# Side-chain replacements in a minibinder against a Streptomyces gamma-glutamylcyclotransferase family protein

The target was a gamma-glutamylcyclotransferase family protein from Streptomyces.

Target sequence: MIEHPVGEERPFFVYGTLRPGGYNHDRFLAGRIGTEADAVLHGAVLHDGPGYPYVVPAHGGRVVGTLLTPSSGDYSDLFGLLDRLELPVGYERVAMDVERVRDGARVSAWVFLASPDAPLGPVIESGDWFDRP

Starting binder sequence: IRAEYAGMSKAEQDAEYARLAKEIREIGAKAFKAGRPLTPEERAEIMRKIRLALILAALDPEDKAIRVNQLRRLALAYGLYKELRPDIQEVANQ

Folding the sequences together gives this model.
Amino acid sequence: MIEHPVGEERPFFVYGTLRPGGYNHDRFLAGRIGTEADAVLHGAVLHDGPGYPYVVPAHGGRVVGTLLTPSSGDYSDLFGLLDRLELPVGYERVAMDVERVRDGARVSAWVFLASPDAPLGPVIESGDWFDRP
Amino acid sequence: IRAEYAGMSKAEQDAEYARLAKEIREIGAKAFKAGRPLTPEERAEIMRKIRLALILAALDPEDKAIRVNQLRRLALAYGLYKELRPDIQEVANQ
């Protein structure tokens, strides 16, 4: 029996330590990712945090990140892994449209947004976790 | 407390870990929303709960890395990582 997640499959927009080059990317995602594409989430802002960032909806903001598509056959496992990794520490998974940079396409993706109880730090004006002061 | 946790099923251990993580965030959110630092009592309670959750992480080799990462992030979020780093590193290195 093949178990499918609720709704259609979506890539994952990551904007912090899970991005390629981030501390947690290889630790948790090695062997699970089929494709990586540069992307931008509009209508949100990136906040500093205690060594990892938060994203919240915000008019006129933008956040730089990466669209991750799971390796063939790995979607359900990646979906479950990311929920187990992120939800207990104050994130909520939400479907949002992101812009894929190479072609401008609008892609519906899973995004882990800060929950209401997240201890937000200052806004990172660049919108890019790898370009912060 | 370790013997009690070791006697739980995987499902029971997962539920207890989730409960501890939620309680930690609830304590922290109360202080954050009020715009105040944690009280000494709140700091002690969060530290105790993180140490309990570390025992659960140590008992679960499959999920240990995920849980150590989460407990480090919670300790950082509430300004307790300096105090908890030896406990977290001990579990990570087992």

All structures and binding outcomes described here were predicted by computer, not measured.

1. A77→L, in the binder's fourth helix, was predicted to impair binding severely. The alanine had only grazed target P50, Y52 and P119, and with leucine the binder could not be placed reliably on the target. The gap beside these rings may have been too shallow for a larger, branched side chain.

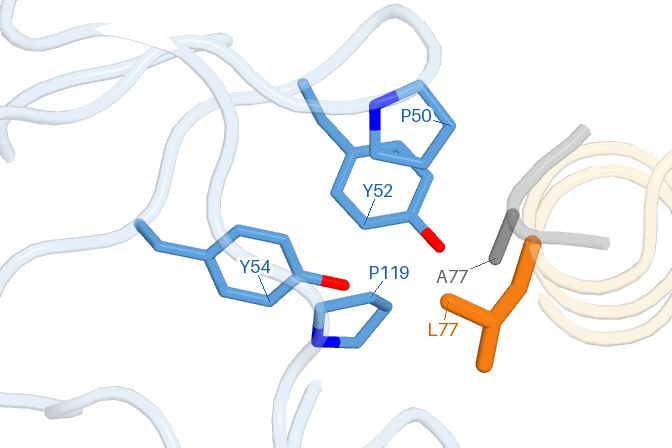
A77→L beside target P50, Y52, Y54 and P119, with the old side chain gray, the new one orange and target residues blue. Dashes in these pictures mark polar contacts in a single prediction; the text counts only contacts that most of the models share.

2. D87→E, in the binder's fifth helix, outperformed the parent sequence in silico and was carried forward. The replacement kept the negative charge and lengthened the side chain by one carbon. Neither residue made a lasting contact with the target, so the contacts did not explain the gain.

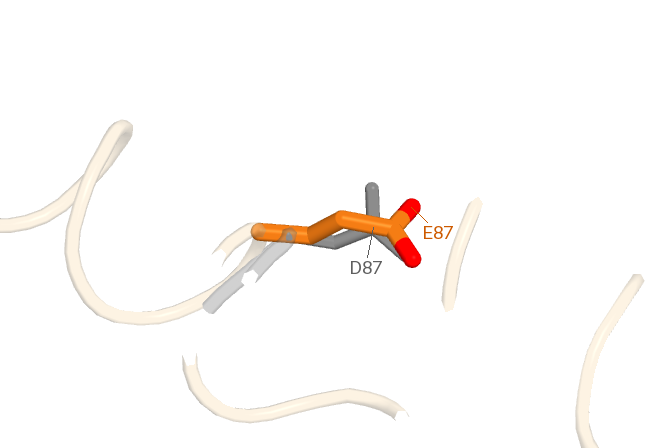
D87→E, with no target residue near enough to be drawn.

3. With A29→D, in the binder's second helix, the modelled interface deteriorated sharply. The alanine had rested against target D117, whereas the aspartate design gave no dependable complex. Putting a carboxylate where a neutral methyl group met an acidic residue probably introduced repulsion, and perhaps crowding as well.

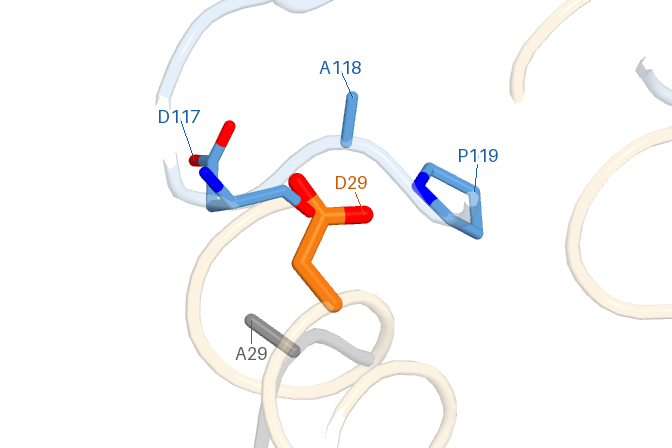
A29→D laid onto the parent sequence's pose, with target D117, A118 and P119.

4. Q70→K, in the fourth helix, underperformed badly in silico. The glutamine had hydrogen-bonded to the backbone of target R84 and L85 and lain against P88 and V89. No convincing binding arrangement emerged with lysine, whose long, charged side chain was plausibly a poor substitute for a neutral amide held close to the target's main chain.

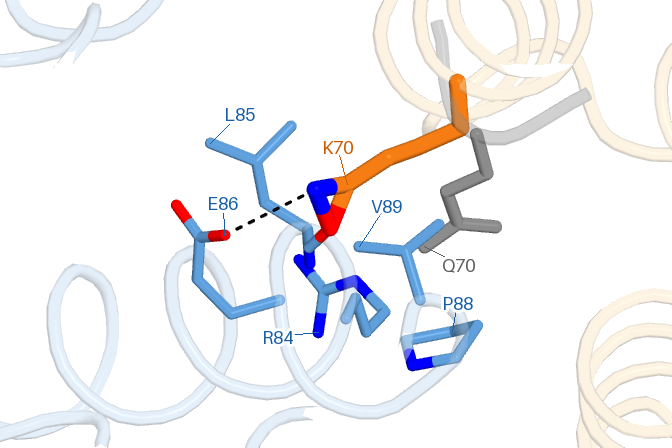
Q70→K with target R84, L85, E86, P88 and V89.

5. L76→I, also in the fourth helix, was predicted to impair binding greatly. Isoleucine pressed against target P50, which leucine had only brushed, and binder R73 gained a hydrogen bond to target Y91. However, binder N69 lost its hydrogen bond to target N24, and binder R25 lost contact with target G90. Branching nearer the backbone may have shifted the helix, buying closer local packing at a cost elsewhere.

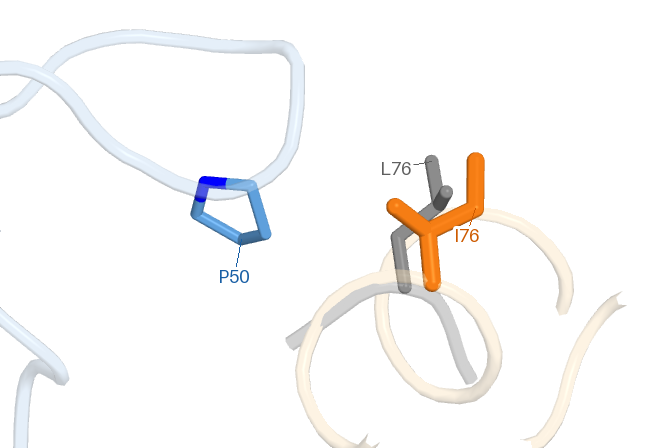
L76→I next to target P50.

6. The design carrying L76→F fell far below the parent sequence in silico. In place of leucine's light touch on target P50, there was no trustworthy bound structure to inspect. Both side chains are hydrophobic, which suggested that the bulk or rigidity of the aromatic ring was the obstacle.

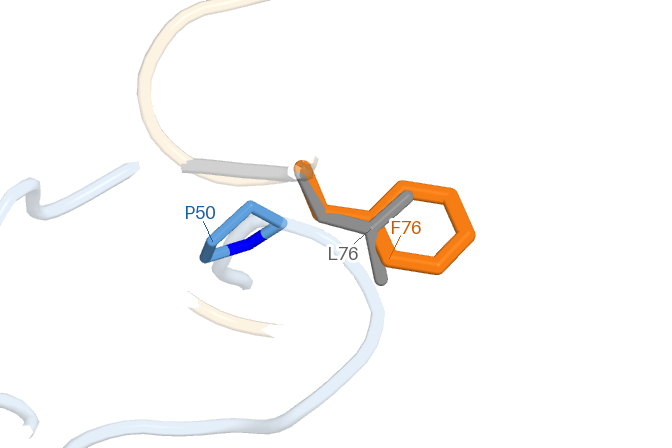
L76→F next to target P50.

7. A65→G, in the fourth helix, left predicted binding essentially unchanged and was not kept. Alanine and glycine alike made only marginal contact with target F28, so the methyl group seemed to contribute little in this parent sequence.

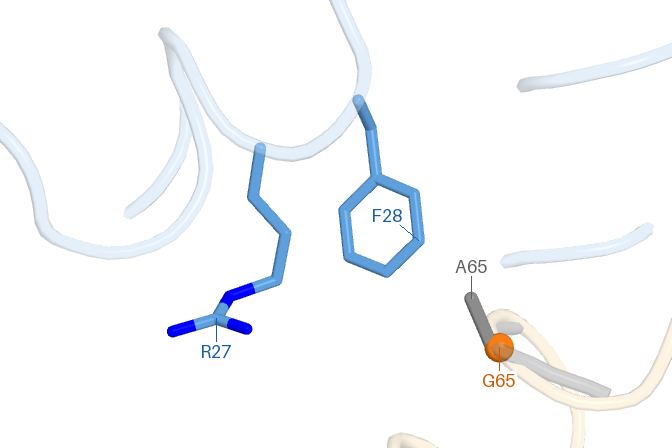
A65→G with target R27 and F28.

8. After R73→N, in the fourth helix, the modelled interface deteriorated drastically. The arginine had formed a salt bridge with target E86, packed against Y52 and V89, and made a backbone hydrogen bond to Y52. With asparagine, the binder's placement became uncertain. A short, neutral side chain presumably could neither reach the acid nor cover the neighbouring nonpolar surface.

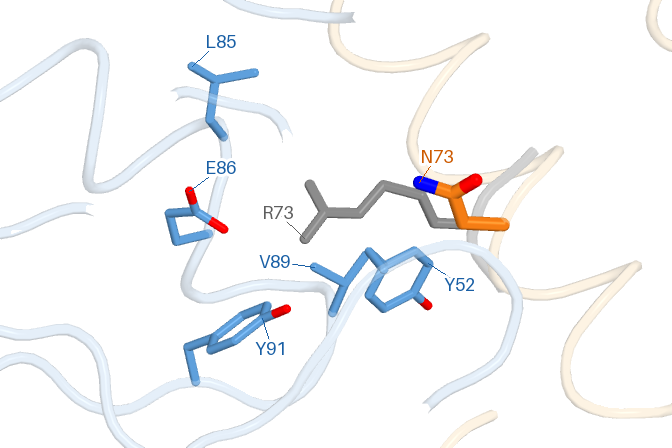
R73→N among target Y52, L85, E86, V89 and Y91.

9. K33→R, in the second helix, underperformed the parent sequence in silico. The lysine had skimmed target P116 and D117, while arginine held no consistent contact despite carrying the same charge. So small a change in contacts offered little explanation for the decline.

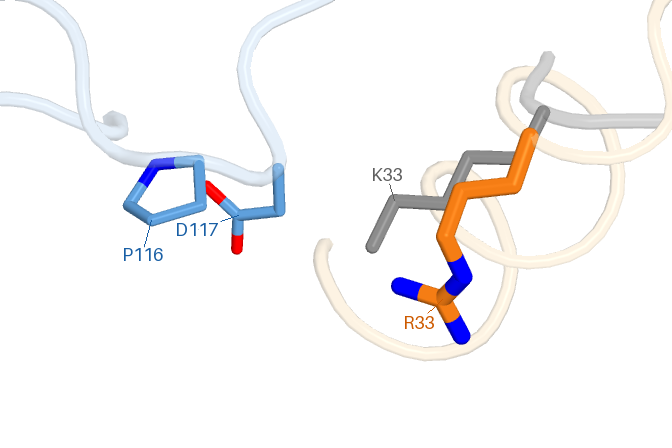
K33→R with target P116 and D117.

10. R25→M, in the second helix, was predicted to impair binding. The arginine had formed a salt bridge with target D117, hydrogen-bonded to the backbone of P88, and lain along P88, V89 and G90. Methionine kept only faint contact with that stretch, and a hydrogen bond to the backbone of target L85 passed from binder Q70 to R73. Length alone apparently could not replace arginine's charged, hydrogen-bonding tip.

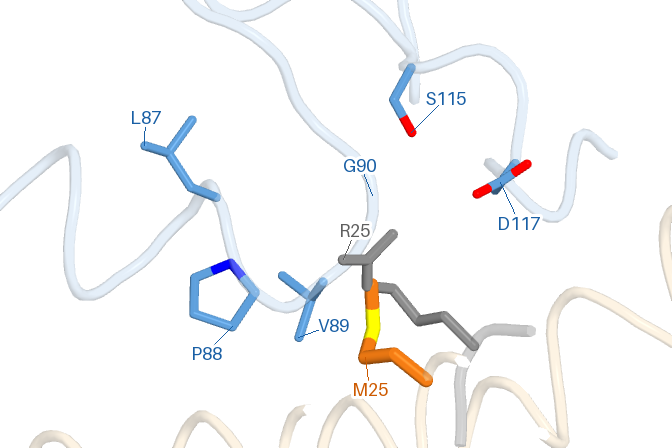
R25→M with target L87, P88, V89, G90, S115 and D117.

11. N69→H, in the fourth helix, performed about as well as the parent sequence in silico and was not adopted. Histidine gave up asparagine's hydrogen bond to target N24, retained the packing against F28 and added Y52. Elsewhere, binder Y17 and A21 met target P88, and binder K22 formed a salt bridge with target D117, while binder R25, F32 and I66 lost their packing against target P88, P119 and L81, respectively. Gains and losses may have cancelled.

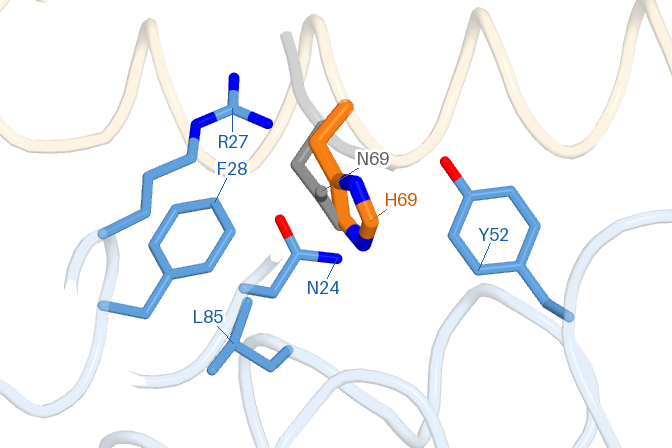
N69→H among target N24, R27, F28, Y52 and L85.

12. With A29→E, the modelled interface deteriorated steeply. Glutamate still touched target D117, as alanine had, but now brought like charges together. Binder R25 lost its salt bridge to that same aspartate, and binder F32 came away from target L120. Together with the earlier aspartate design, this pointed to negative charge as a likely liability at position 29.

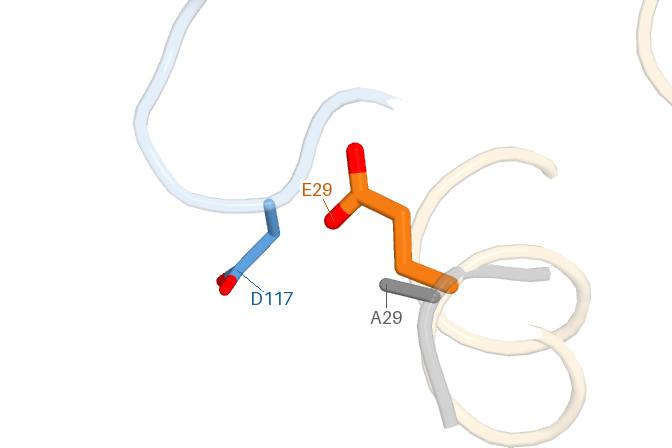
A29→E next to target D117.

13. R73→I was predicted to impair binding severely. Arginine's contacts with target Y52, E86 and V89 gave way to a complex too uncertain to interpret. Isoleucine offered nonpolar surface, but it was much shorter and had no charge to pair with the target's glutamate, either of which could have mattered.

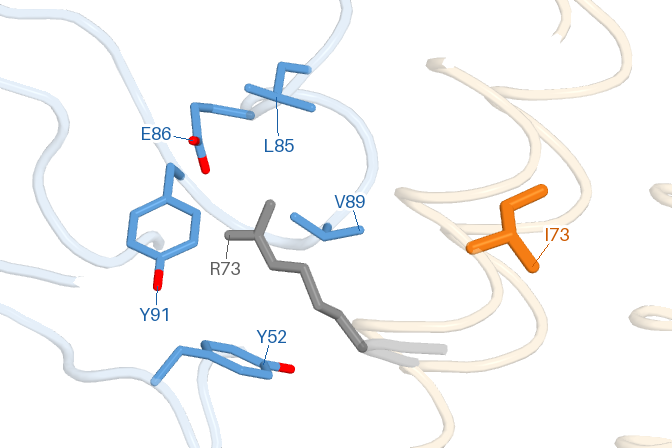
R73→I laid onto the parent sequence's pose, with target Y52, L85, E86, V89 and Y91.

14. R73→M underperformed by a wide margin in silico, and no reliable complex was obtained. Methionine resembles the long, flexible stem of arginine and might in principle have packed against target Y52 and V89. That it fared poorly too, like asparagine and isoleucine, strengthened the inference that the salt bridge to target E86 was central.

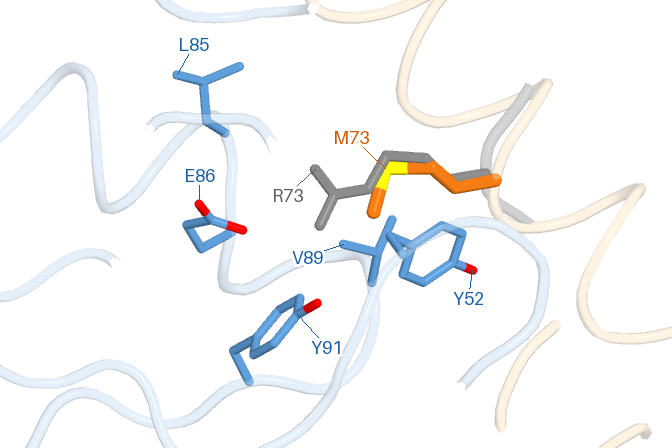
R73→M among target Y52, L85, E86, V89 and Y91.

15. N69→D was predicted to improve binding and joined D87→E in the parent sequence. Aspartate preserved the hydrogen bond to target N24 and the packing against F28, and added both kinds of contact with Y52. Binder R72 engaged target Y52 in the same ways and binder A65 settled against target F28, although binder R73 lost its backbone hydrogen bond to Y52 and binder R25 left target G90. A carboxylate of nearly unchanged size may have helped by accepting hydrogen bonds more strongly and complementing nearby target R27.

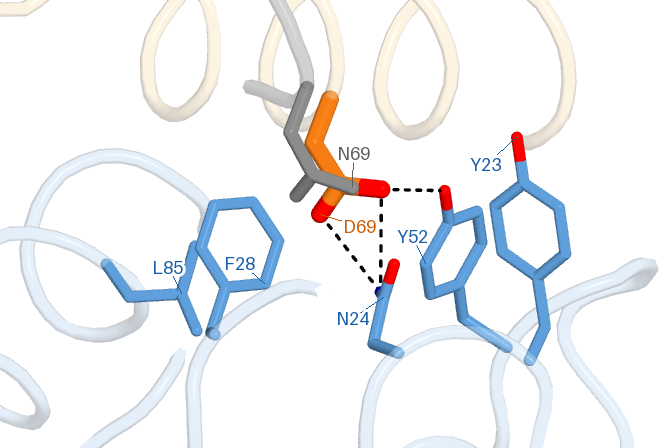
N69→D among target Y23, N24, F28, Y52 and L85.

16. L76→K caused the modelled interface to deteriorate. Leucine lay against target Y52 in this parent sequence, and lysine did too. However, binder R72 lost its hydrogen bond to that tyrosine and sat near the positively charged target R27. The added charge, one helical turn from R72, may have nudged the arginine into a less favorable position.

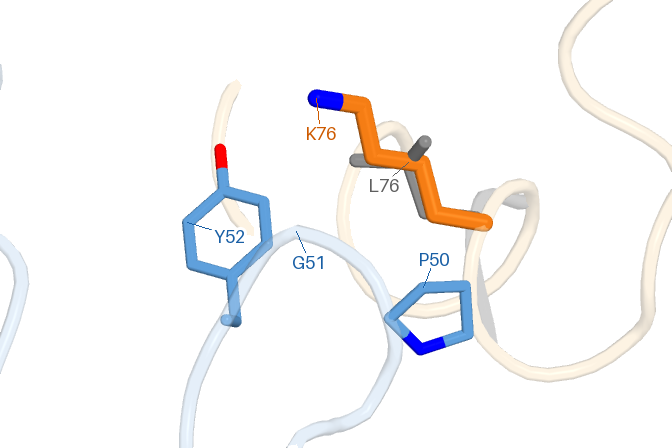
L76→K with target P50, G51 and Y52.

17. Q70→N outperformed the parent sequence in silico and was retained. The shorter amide kept glutamine's hydrogen bonds to the backbone of target R84 and L85 and its packing against P88 and V89. Binder Y17 and A21 now reached target P88, and binder R25 regained target G90, while binder I66 lost target L81 and binder D69 lost its contacts with target Y52. Making the same bonds with a shorter side chain may have drawn the second helix closer to the target.

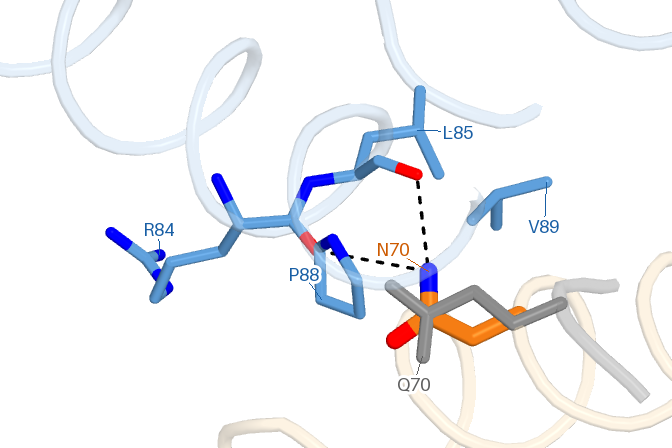
Q70→N with target R84, L85, P88 and V89.

18. N70→H was predicted to impair binding, so asparagine stayed. Histidine maintained the hydrogen bonds to the backbone of target R84 and L85 and added packing against L85, and binder I66 recovered target L81. Yet binder Y17, A21 and R25 all lost their packing against target P88. The bulkier ring probably satisfied its own partners while holding the second helix away.

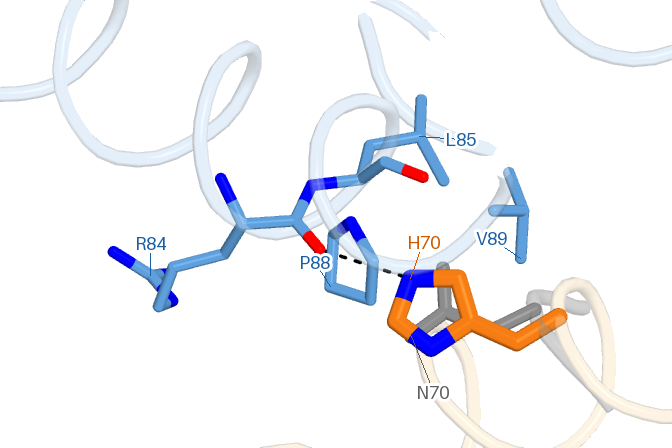
N70→H with target R84, L85, P88 and V89.

The best design overall carried N69→D + Q70→N + D87→E. It far outperformed the starting sequence in silico, and its interface was predicted with confidence.

Final binder sequence: IRAEYAGMSKAEQDAEYARLAKEIREIGAKAFKAGRPLTPEERAEIMRKIRLALILAALDPEDKAIRVDNLRRLALAYGLYKELRPEIQEVANQ

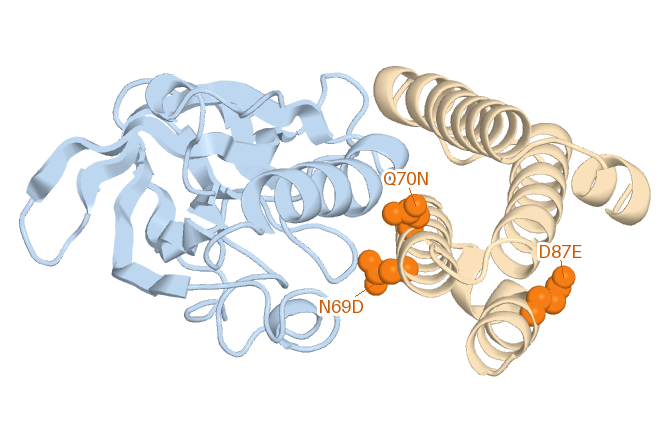
The final complex, with the target pale blue, the binder pale orange and side chains that differ from the start as orange spheres.

Against this target, the predictions favored a binder whose fourth helix presented polar side chains of closely matched size and charge. Position 73 called for arginine, which paired with target E86 while lying across Y52 and V89. Position 70 did best with a short, neutral amide bonded to the backbone of target R84 and L85. Position 69 did best with aspartate, which in the final model hydrogen-bonded to target N24 and formed a salt bridge with R27. Around them, binder A65 and I66 covered target F28, binder L76 met target P50, and binder D63 paired with target R84, although I66 and D63 were never varied.

On the second helix, the predictions favored arginine at 25, linking target D117 to the backbone of P88, and a small, neutral alanine at 29. Binder Y17 and A21 against target P88, and binder F32 against target P119 and L120, supplied further packing whose importance went untested. Away from the interface, glutamate was preferred at binder position 87 for no evident reason.

The predictions disfavored acids at binder position 29, neutral substitutes for either key arginine, leucine at 77, arginine at 33, lysine or histidine at 70, and isoleucine, phenylalanine or lysine at 76. The replacements they rewarded were modest changes in length or charge, and extra packing at one residue did not pay when contacts were lost elsewhere.